# Antibody Fv designs against a Bacillales carrier domain-containing protein

The target is a carrier domain-containing protein from Bacillales.

Target sequence: METTIAVKERLIEEKLIGFWNEILEQETIDTDSNFFDLGGNSLLAMQFIQMVKNNLGVRLPIKVMFEQSTIKELSVLIKQLDDMQKLS

Starting Fv, numbered sequentially along each chain: VH: EVQLVQSGAEVKKPGESLKISCKGSGYTFTDHDIGWVRQMPGKGLEWMGDIWPEVSLITYSEKFKVQVTISADKSISTAYLQWSSLKASDTAMYYCARQEYDDETGFYTGLQYWGQGTLVTVSS VL: DIVMTQTPLSLSVTPGQPASISCRSSQSLLLPNGDNMLHWYLQKPGQSPQLLIYKASNRASGVPDRFSGSGSGTDFTLKISRVEAEDVGVYYCSQSLSYPITFGQGTKVEIK

Backbone model:
């Protein structure tokens, strides 16, 4: 049985897949695939950061896209940041 | 007022370890990256890497990635630059600086606040 | 890596005269929103660098209006309308579009 943390991370993954489908114009995204290998670039990374801010309320600096470039990695980080904002 | 205060000058021998510090005050430490910039004697500025203290996310310049360790302790608002084994070629001034962040784009918009620098001299 | 190239590398100016420094990047620094991720710093003798201009044309807080920046894409210029004795030092351009962050070689400005 998945933990509550793993369930929340999977829900975030589903949202991020939707964002990547839209900006990368791809219908199927492997959550282990690198954003830049899928045709991402700095322009599309900026758009993605805006979508995360507007839809999930989480602020990401651009370095995140260079260091945490997969849906799986981003979901873990976004969950962590969201939890920190609620505690503050 | 925003301040970055670095640890004092160091005189070391090749092979010794060293950890220098950069303490931030006057702002929320975890909201901004701290970058490290090297200036070799008589030379220009070289960005070495940075850290986002909130989650300890580190980006290194490839040139420096195996030479130094960047870290932070957010409980005391301090970033660190560390060598496990110094070389004479590590002799330089080392600056920390706060990277400014644009919430709208996610990009850094320059280095507004700088530490005073830490001179590291490595000689036999 | 994005290479930043400054010209001239050294500049000797009569007090009160204008000065101009060029910076060229190996790739465009222009974002779709119109921002250029190009910044200018001054390092006065014996001091830490200080930010003068960010995003090509915006003066940092406390920077006199005799400093102005212009340009877009790959070609940028810093102008000092009337050089004063306190303006001596080394000027650097830098880009923050892509990692690693990179600097130009520096332009040493002196009073003759």
């Amino acid at each position: 049985m998945e933990t509550t943390i793993a369930v929340k991370e999977r829900l975030i993954e589903e949202k991020l897949i939707g964002f990547w489908n839209e900006i990368l114009e791809q219908e199927t995204i492997d959550t282990d695939s690198n954003f830049f290998d899928l045709g991402g670039n700095s322009l599309l990374a900026m758009q993605f950061i805006q979508m995360v801010k507007n839809n999930l309320g989480v602020r990401l600096p651009i370095k995140v896209m260079f260091e945490q470039s997969t849906i799986k990695e981003l979901s873990v980080l976004i969950k962590q940041l969201d939890d920190m904002q609620k505690l503050s | 007022e925003v301040q970055l205060v670095q640890s004092g000058a160091e005189v070391k021998k090749p092979g010794e370890s060293l950890k220098i510090s950069c303490k931030g005050s006057g702002y929320t430490f975890t909201d901004h990256d701290i970058g490290w910039v090297r200036q070799m004697p008589g030379k220009g500025l070289e960005w070495m890497g940075d850290i986002w203290p909130e989650v300890s996310l580190i980006t290194y310049s490839e040139k420096f990635k195996v030479q130094v360790t960047i870290s932070a302790d957010k409980s005391i608002s301090t970033a660190y630059l560390q060598w496990s084994s110094l070389k004479a070629s590590d002799t330089a001034m080392y600056y920390c600086a706060r990277q400014e962040y644009d919430d709208e784009t996610g990009f850094y918009t320059g280095l507004q606040y700088w530490g005073q620098g830490t001179l590291v001299t490595v000689s036999s | 890596d994005i290479v930043m190239t400054q010209t001239p590398l050294s500049l000797s100016v009569t007090p009160g005269q204008p000065a101009s420094i060029s910076c060229r990047s190996s790739q465009s620094l222009l974002l779709p929103n119109g921002d250029n991720m190009l910044h200018w710093y001054l390092q006065k003798p014996g001091q830490s660098p200080q930010l003068l201009i960010y995003k090509a044309s915006n003066r940092a807080s406390g920077v006199p209006d005799r400093f102005s920046g212009s340009g877009s894409g790959t070609d940028f210029t810093l102008k000092i309308s009337r050089v004063e004795a306190e303006d001596v030092g080394v000027y650097y351009c830098s880009q923050s579009l892509s990692y690693p962050i990179t600097f130009g070689q520096g332009t040493k400005v002196e009073i003759k």

Every structure here is modeled, and every binding outcome is a prediction rather than a measurement.

## Heavy-chain Met101 and Ala103

Against the starting design, methionine in place of heavy-chain Tyr101 with alanine in place of Asp103 likely loses on predicted binding. The tyrosine hydrogen-bonds to the target's Leu60 backbone and rests against Leu60 and Pro61, while the aspartate pairs with target Arg59. The candidate has no reliable pose, and either swap could be responsible.

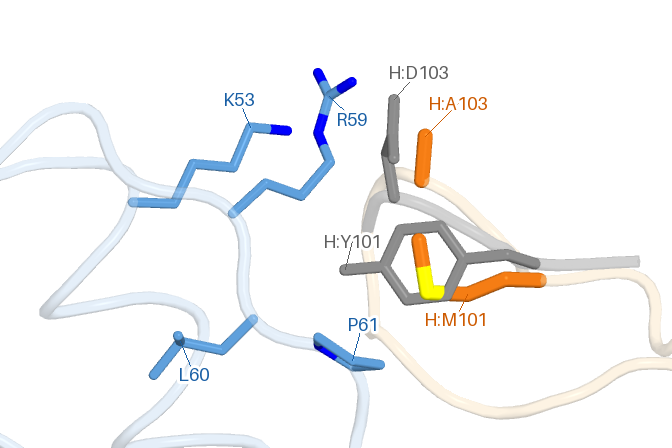
Heavy-chain Met101 and Ala103 near target Arg59, Leu60 and Pro61, with old side chains gray, new ones orange and target residues blue. Dashes in these pictures mark polar contacts in a single prediction; the text follows the consensus of the predictions, so the two can differ.

## Heavy-chain Ser33, Gln51 and Tyr52

In silico, serine, glutamine and tyrosine in place of heavy-chain Asp33, Ile51 and Trp52 should sharply lower affinity. Asp33 forms a salt bridge with target Lys63, which Ile51 only grazes, and Trp52 covers target Pro61, Val64 and Leu81. Lost charge pairing and packing may both matter, but the new geometry is uncertain.

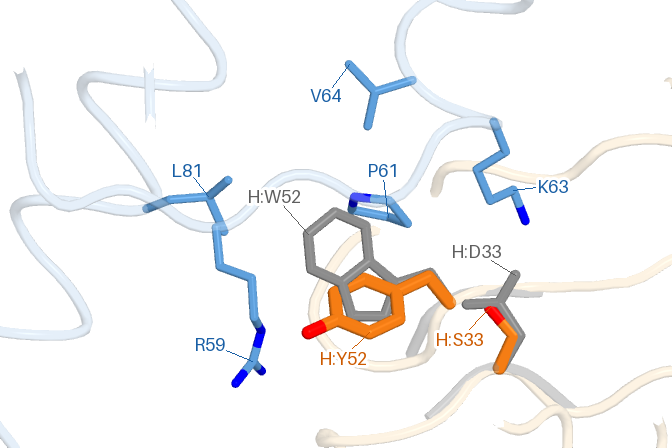
Heavy-chain Tyr52 and Ser33, overlaid on the earlier pose, near target Pro61 and Lys63.

## Heavy-chain Lys33, Ser106 and Asn107

Once lysine, serine and asparagine stand in place of heavy-chain Asp33, Gly106 and Phe107, predicted affinity is far lower. In the incumbent, Gly106 hydrogen-bonds backbone to backbone with target Ile62, and Phe107 lies against target Met46 and Ile62. No dependable arrangement emerges; repulsion from target Lys63 and lost hydrophobic contact are plausible causes.

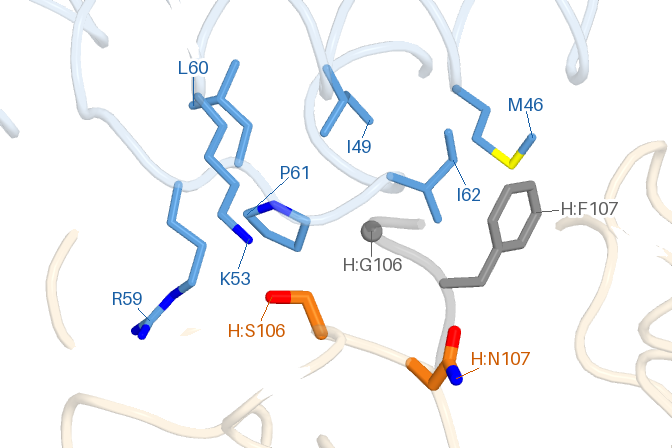
Heavy-chain Ser106 and Asn107, overlaid on the earlier pose, near target Met46 and Ile62.

## Heavy-chain Arg101

Against the incumbent, arginine in place of heavy-chain Tyr101 likely wins on predicted binding, and it is carried forward. Arginine keeps the contact with target Pro61 but gives up those with Leu60. The tyrosine's hydrogen bond therefore looks dispensable, though the contacts do not explain the gain.

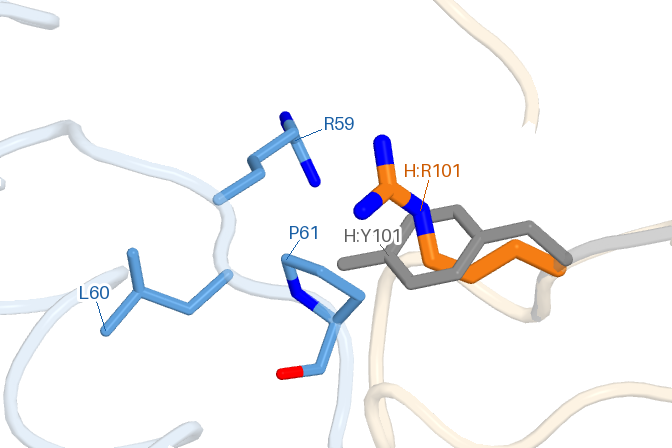
Heavy-chain Arg101 near target Arg59, Leu60 and Pro61.

## Heavy-chain Tyr33 and Tyr55

In silico, tyrosines in place of heavy-chain Asp33 and Val55 should greatly lower affinity. One removes an acidic partner of target Lys63, and the other puts a large ring where valine meets target Leu77. Crowding is possible, but the candidate cannot be placed reliably.

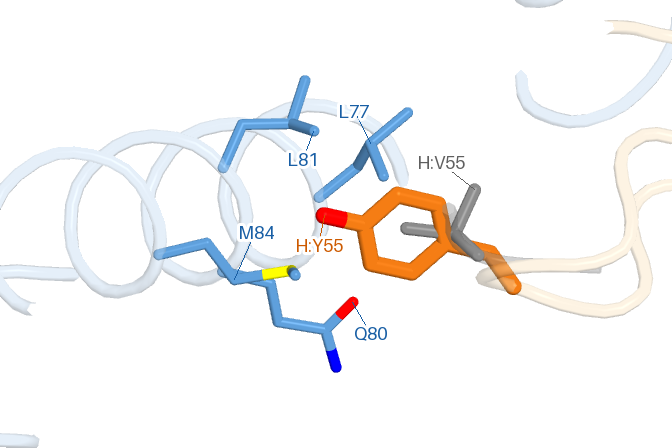
Heavy-chain Tyr55 near target Leu77, Gln80 and Leu81.

## Light-chain Phe97

Once phenylalanine is in place of light-chain Leu97, predicted affinity is essentially unchanged, so the incumbent stays. Leucine only brushes target Ser42, and the ring finds no lasting contact here.

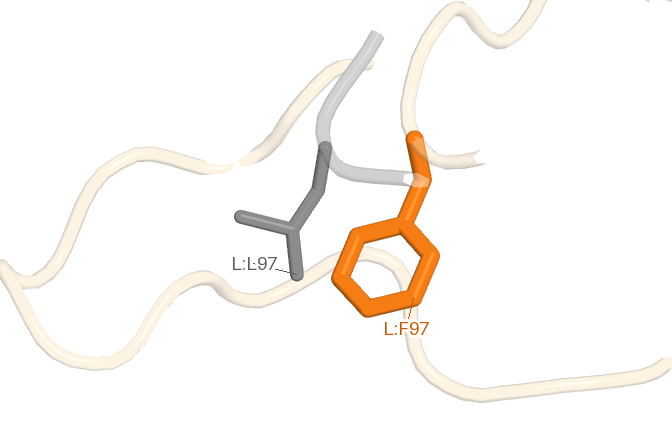
Light-chain Phe97, with no target residue close enough to draw.

## Heavy-chain Asp101

Against the incumbent, aspartate in place of heavy-chain Arg101 likely loses on modeled binding. A short acid may be unable to reproduce arginine's packing against target Pro61, although the pose is too uncertain to confirm this.

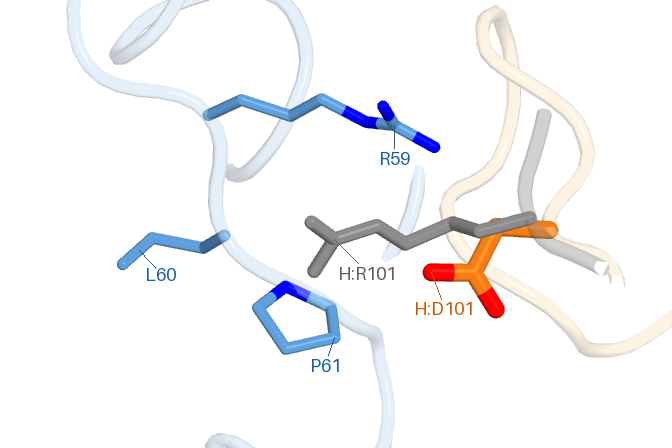
Heavy-chain Asp101 near target Arg59, Leu60 and Pro61.

## Heavy-chain Leu52 and Trp55

In silico, leucine in place of heavy-chain Trp52 with tryptophan in place of Val55 should lower affinity severely. The broad ring over target Pro61, Val64 and Leu81 goes, and a ring at the position facing target Leu77 apparently cannot compensate. The resulting contacts are unresolved.

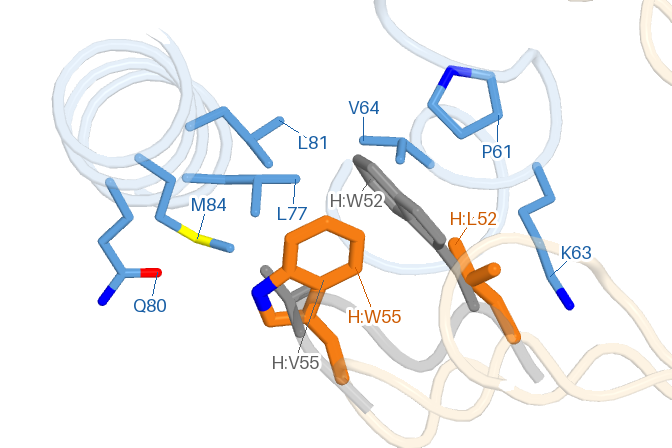
Heavy-chain Leu52 and Trp55 near target Pro61, Leu77 and Leu81.

## Heavy-chain Tyr103 and Arg106

Once tyrosine is in place of heavy-chain Asp103 and arginine in place of Gly106, expected affinity is much lower. The incumbent's Asp103 leans on target Arg59, while Gly106 bonds to the backbone of target Ile62. Such a close approach may leave no room for arginine, but the swaps are not separated and yield no trustworthy pose.

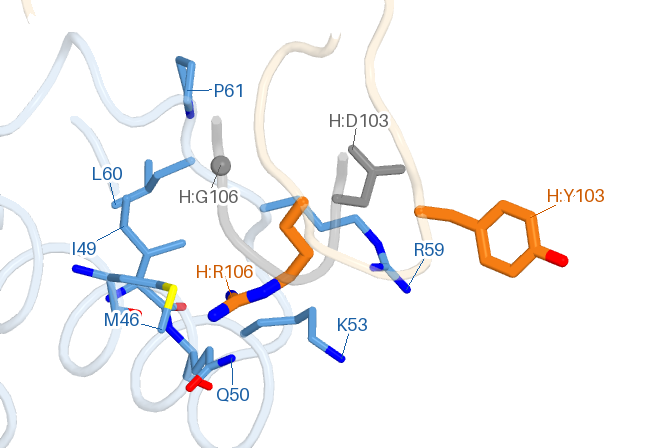
Heavy-chain Tyr103 and Arg106, overlaid on the earlier pose, near target Ile49, Lys53 and Arg59.

## Heavy-chain Lys54 and light-chain Phe97

Against the incumbent, lysine in place of heavy-chain Glu54 with phenylalanine in place of light-chain Leu97 likely wins on predicted binding. Both are kept. Lysine retains contact with target Met84 and adds Leu81, plausibly through its long hydrocarbon stem. Phe97 now settles against target Ser42 and Leu43, and heavy-chain Glu104 gains a salt bridge to target Arg59. Since Phe97 alone ties, Lys54 appears to matter, by itself or in combination.

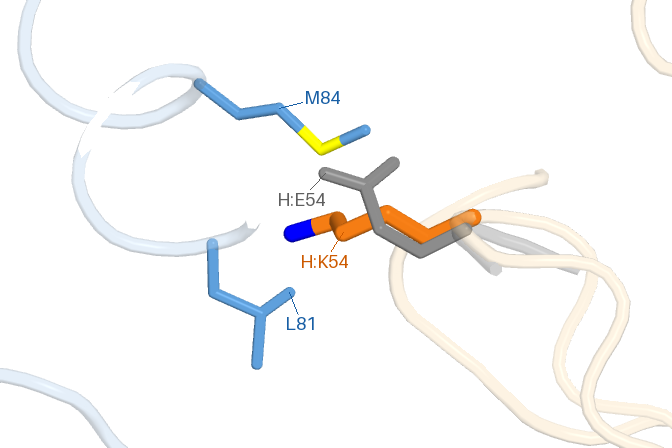
Heavy-chain Lys54 near target Leu81 and Met84.

## Light-chain Thr98

In silico, threonine in place of light-chain Ser98 should not appreciably alter affinity, and the incumbent stands. Both small hydroxyl residues merely skim target Ser42 and Phe66.

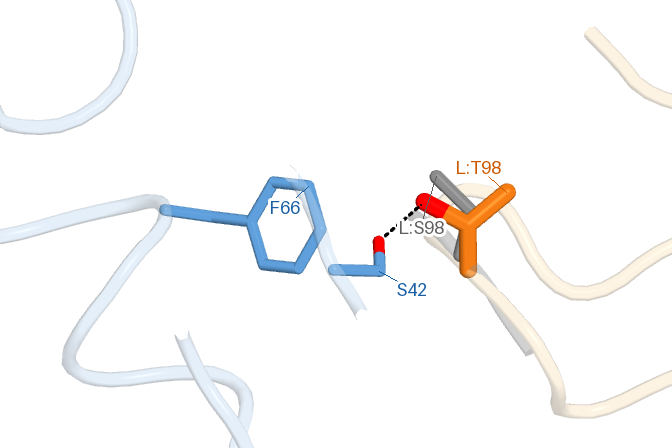
Light-chain Thr98 near target Ser42 and Phe66.

## Heavy-chain Ser59 and Asp104

Once serine is in place of heavy-chain Thr59 and aspartate in place of Glu104, predicted affinity is higher, making this the incumbent. Serine preserves the hydrogen bond to target Glu67. The shorter acid keeps the salt bridge to target Lys53 but drops the bridge to Arg59 and the backbone hydrogen bond to Gln50. Heavy-chain Tyr108 newly meets target Ile62, so the loop may sit better, though neither swap can be credited alone.

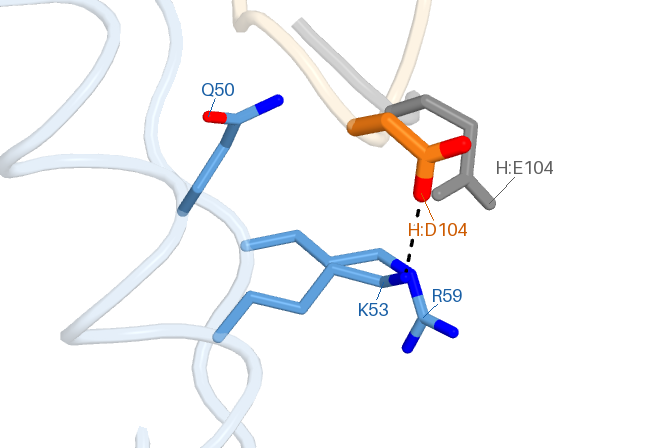
Heavy-chain Asp104 near target Gln50, Lys53 and Arg59.

## Heavy-chain Glu50 and Pro52

Against the incumbent, glutamate in place of heavy-chain Asp50 with proline in place of Trp52 likely loses heavily on predicted binding. Asp50 pairs with target Lys63, and Trp52 covers target Pro61 and Leu81. The longer acid may misplace its charge, while proline removes the aromatic surface and may distort the backbone. No convincing pose is available to check either idea.

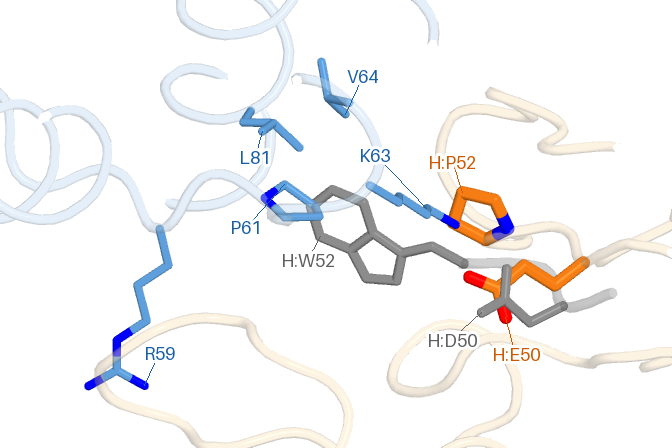
Heavy-chain Glu50 and Pro52 near target Pro61, Lys63 and Leu81.

## Heavy-chain Tyr107

In silico, tyrosine in place of heavy-chain Phe107 should lower affinity. The ring still meets target Met46 and Ile62, but heavy-chain Leu57 loses its packing with target Glu67, as does heavy-chain Tyr108 with target Ile62. The added hydroxyl may suit this nonpolar patch poorly and shift the fit.

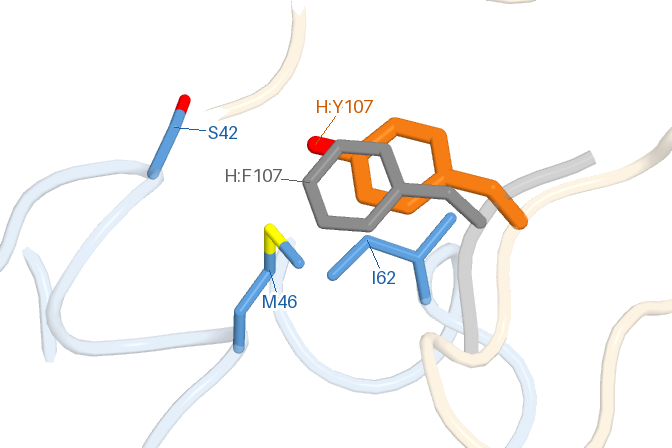
Heavy-chain Tyr107 near target Ser42, Met46 and Ile62.

## Heavy-chain Tyr32, light-chain Ser36 and Thr98

Once tyrosine is in place of heavy-chain His32, with serine and threonine in place of light-chain Asn36 and Ser98, predicted affinity is higher. All three are kept. Thr98 now hydrogen-bonds to target Ser42, while the other positions make no persistent target contact before or after. Because Thr98 alone ties in an earlier background, its companions may help indirectly by shaping the loops.

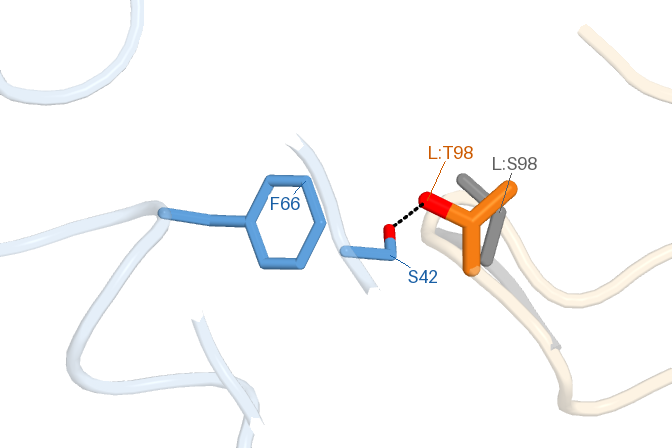
Light-chain Thr98 beside target Ser42 and Phe66.

## Heavy-chain Leu52

Against the incumbent, leucine in place of heavy-chain Trp52 likely loses on modeled binding. Tryptophan spans target Pro61 and Leu81, whereas leucine only grazes Pro61 and Lys63. This isolated swap suggests that the position needs breadth as well as hydrophobicity.

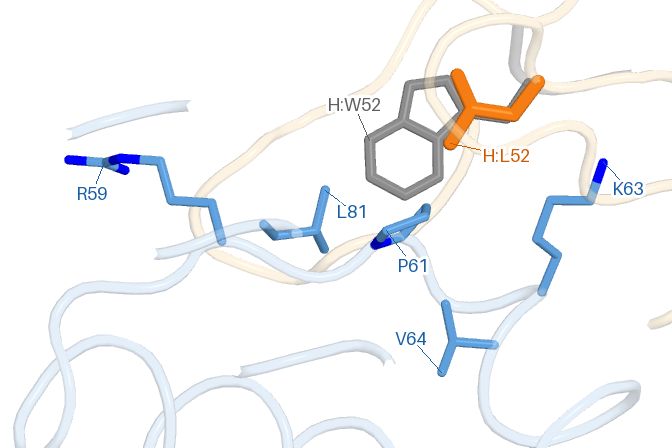
Heavy-chain Leu52 near target Pro61, Lys63 and Leu81.

## The resulting design and what the target wants

The best design carries heavy-chain Tyr32, Lys54, Ser59, Arg101 and Asp104 with light-chain Ser36, Phe97 and Thr98. Its predicted binding is far better than the starting design's, and its interface is modeled with moderate confidence.

Final sequence: VH: EVQLVQSGAEVKKPGESLKISCKGSGYTFTDYDIGWVRQMPGKGLEWMGDIWPKVSLISYSEKFKVQVTISADKSISTAYLQWSSLKASDTAMYYCARQERDDDTGFYTGLQYWGQGTLVTVSS VL: DIVMTQTPLSLSVTPGQPASISCRSSQSLLLPNGDSMLHWYLQKPGQSPQLLIYKASNRASGVPDRFSGSGSGTDFTLKISRVEAEDVGVYYCSQSFTYPITFGQGTKVEIK

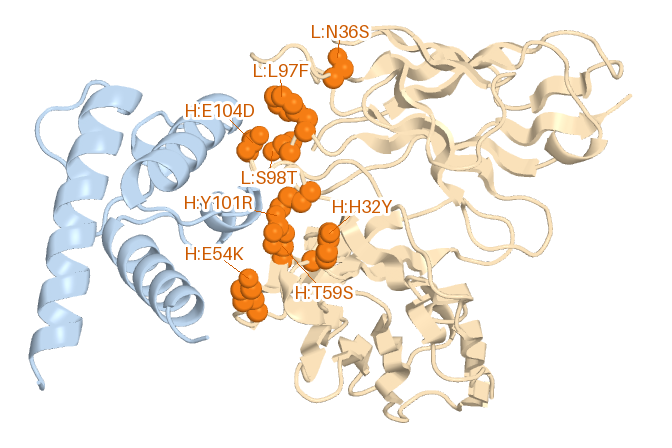
The final complex, with the target pale blue, the binder pale orange and changed side chains as orange spheres.

The predictions favor aspartates at heavy-chain 33 and 50 around target Lys63, flanked by aromatic packing: heavy-chain Trp52 on target Pro61 and Leu81, and heavy-chain Phe107 on target Met46 and Ile62. They also favor keeping heavy-chain Gly106 for its backbone bond and compact Val55 against target Leu77. Evidence for the aspartates, glycine and valine comes only from combined swaps.

Around this core, the favored heavy chain offers arginine at 101 to target Pro61, lysine at 54 to Leu81 and Met84, a small hydroxyl residue at 59 to Glu67, and a short acid at 104 to Lys53. Light-chain Phe97 and Thr98 engage target Ser42 only alongside other swaps.

The predictions argue against a smaller side chain at heavy-chain 52, a ring hydroxyl at 107 or aspartate at 101, and against combinations that disturb the acids facing target Lys63 or add bulk at heavy-chain 55 or 106.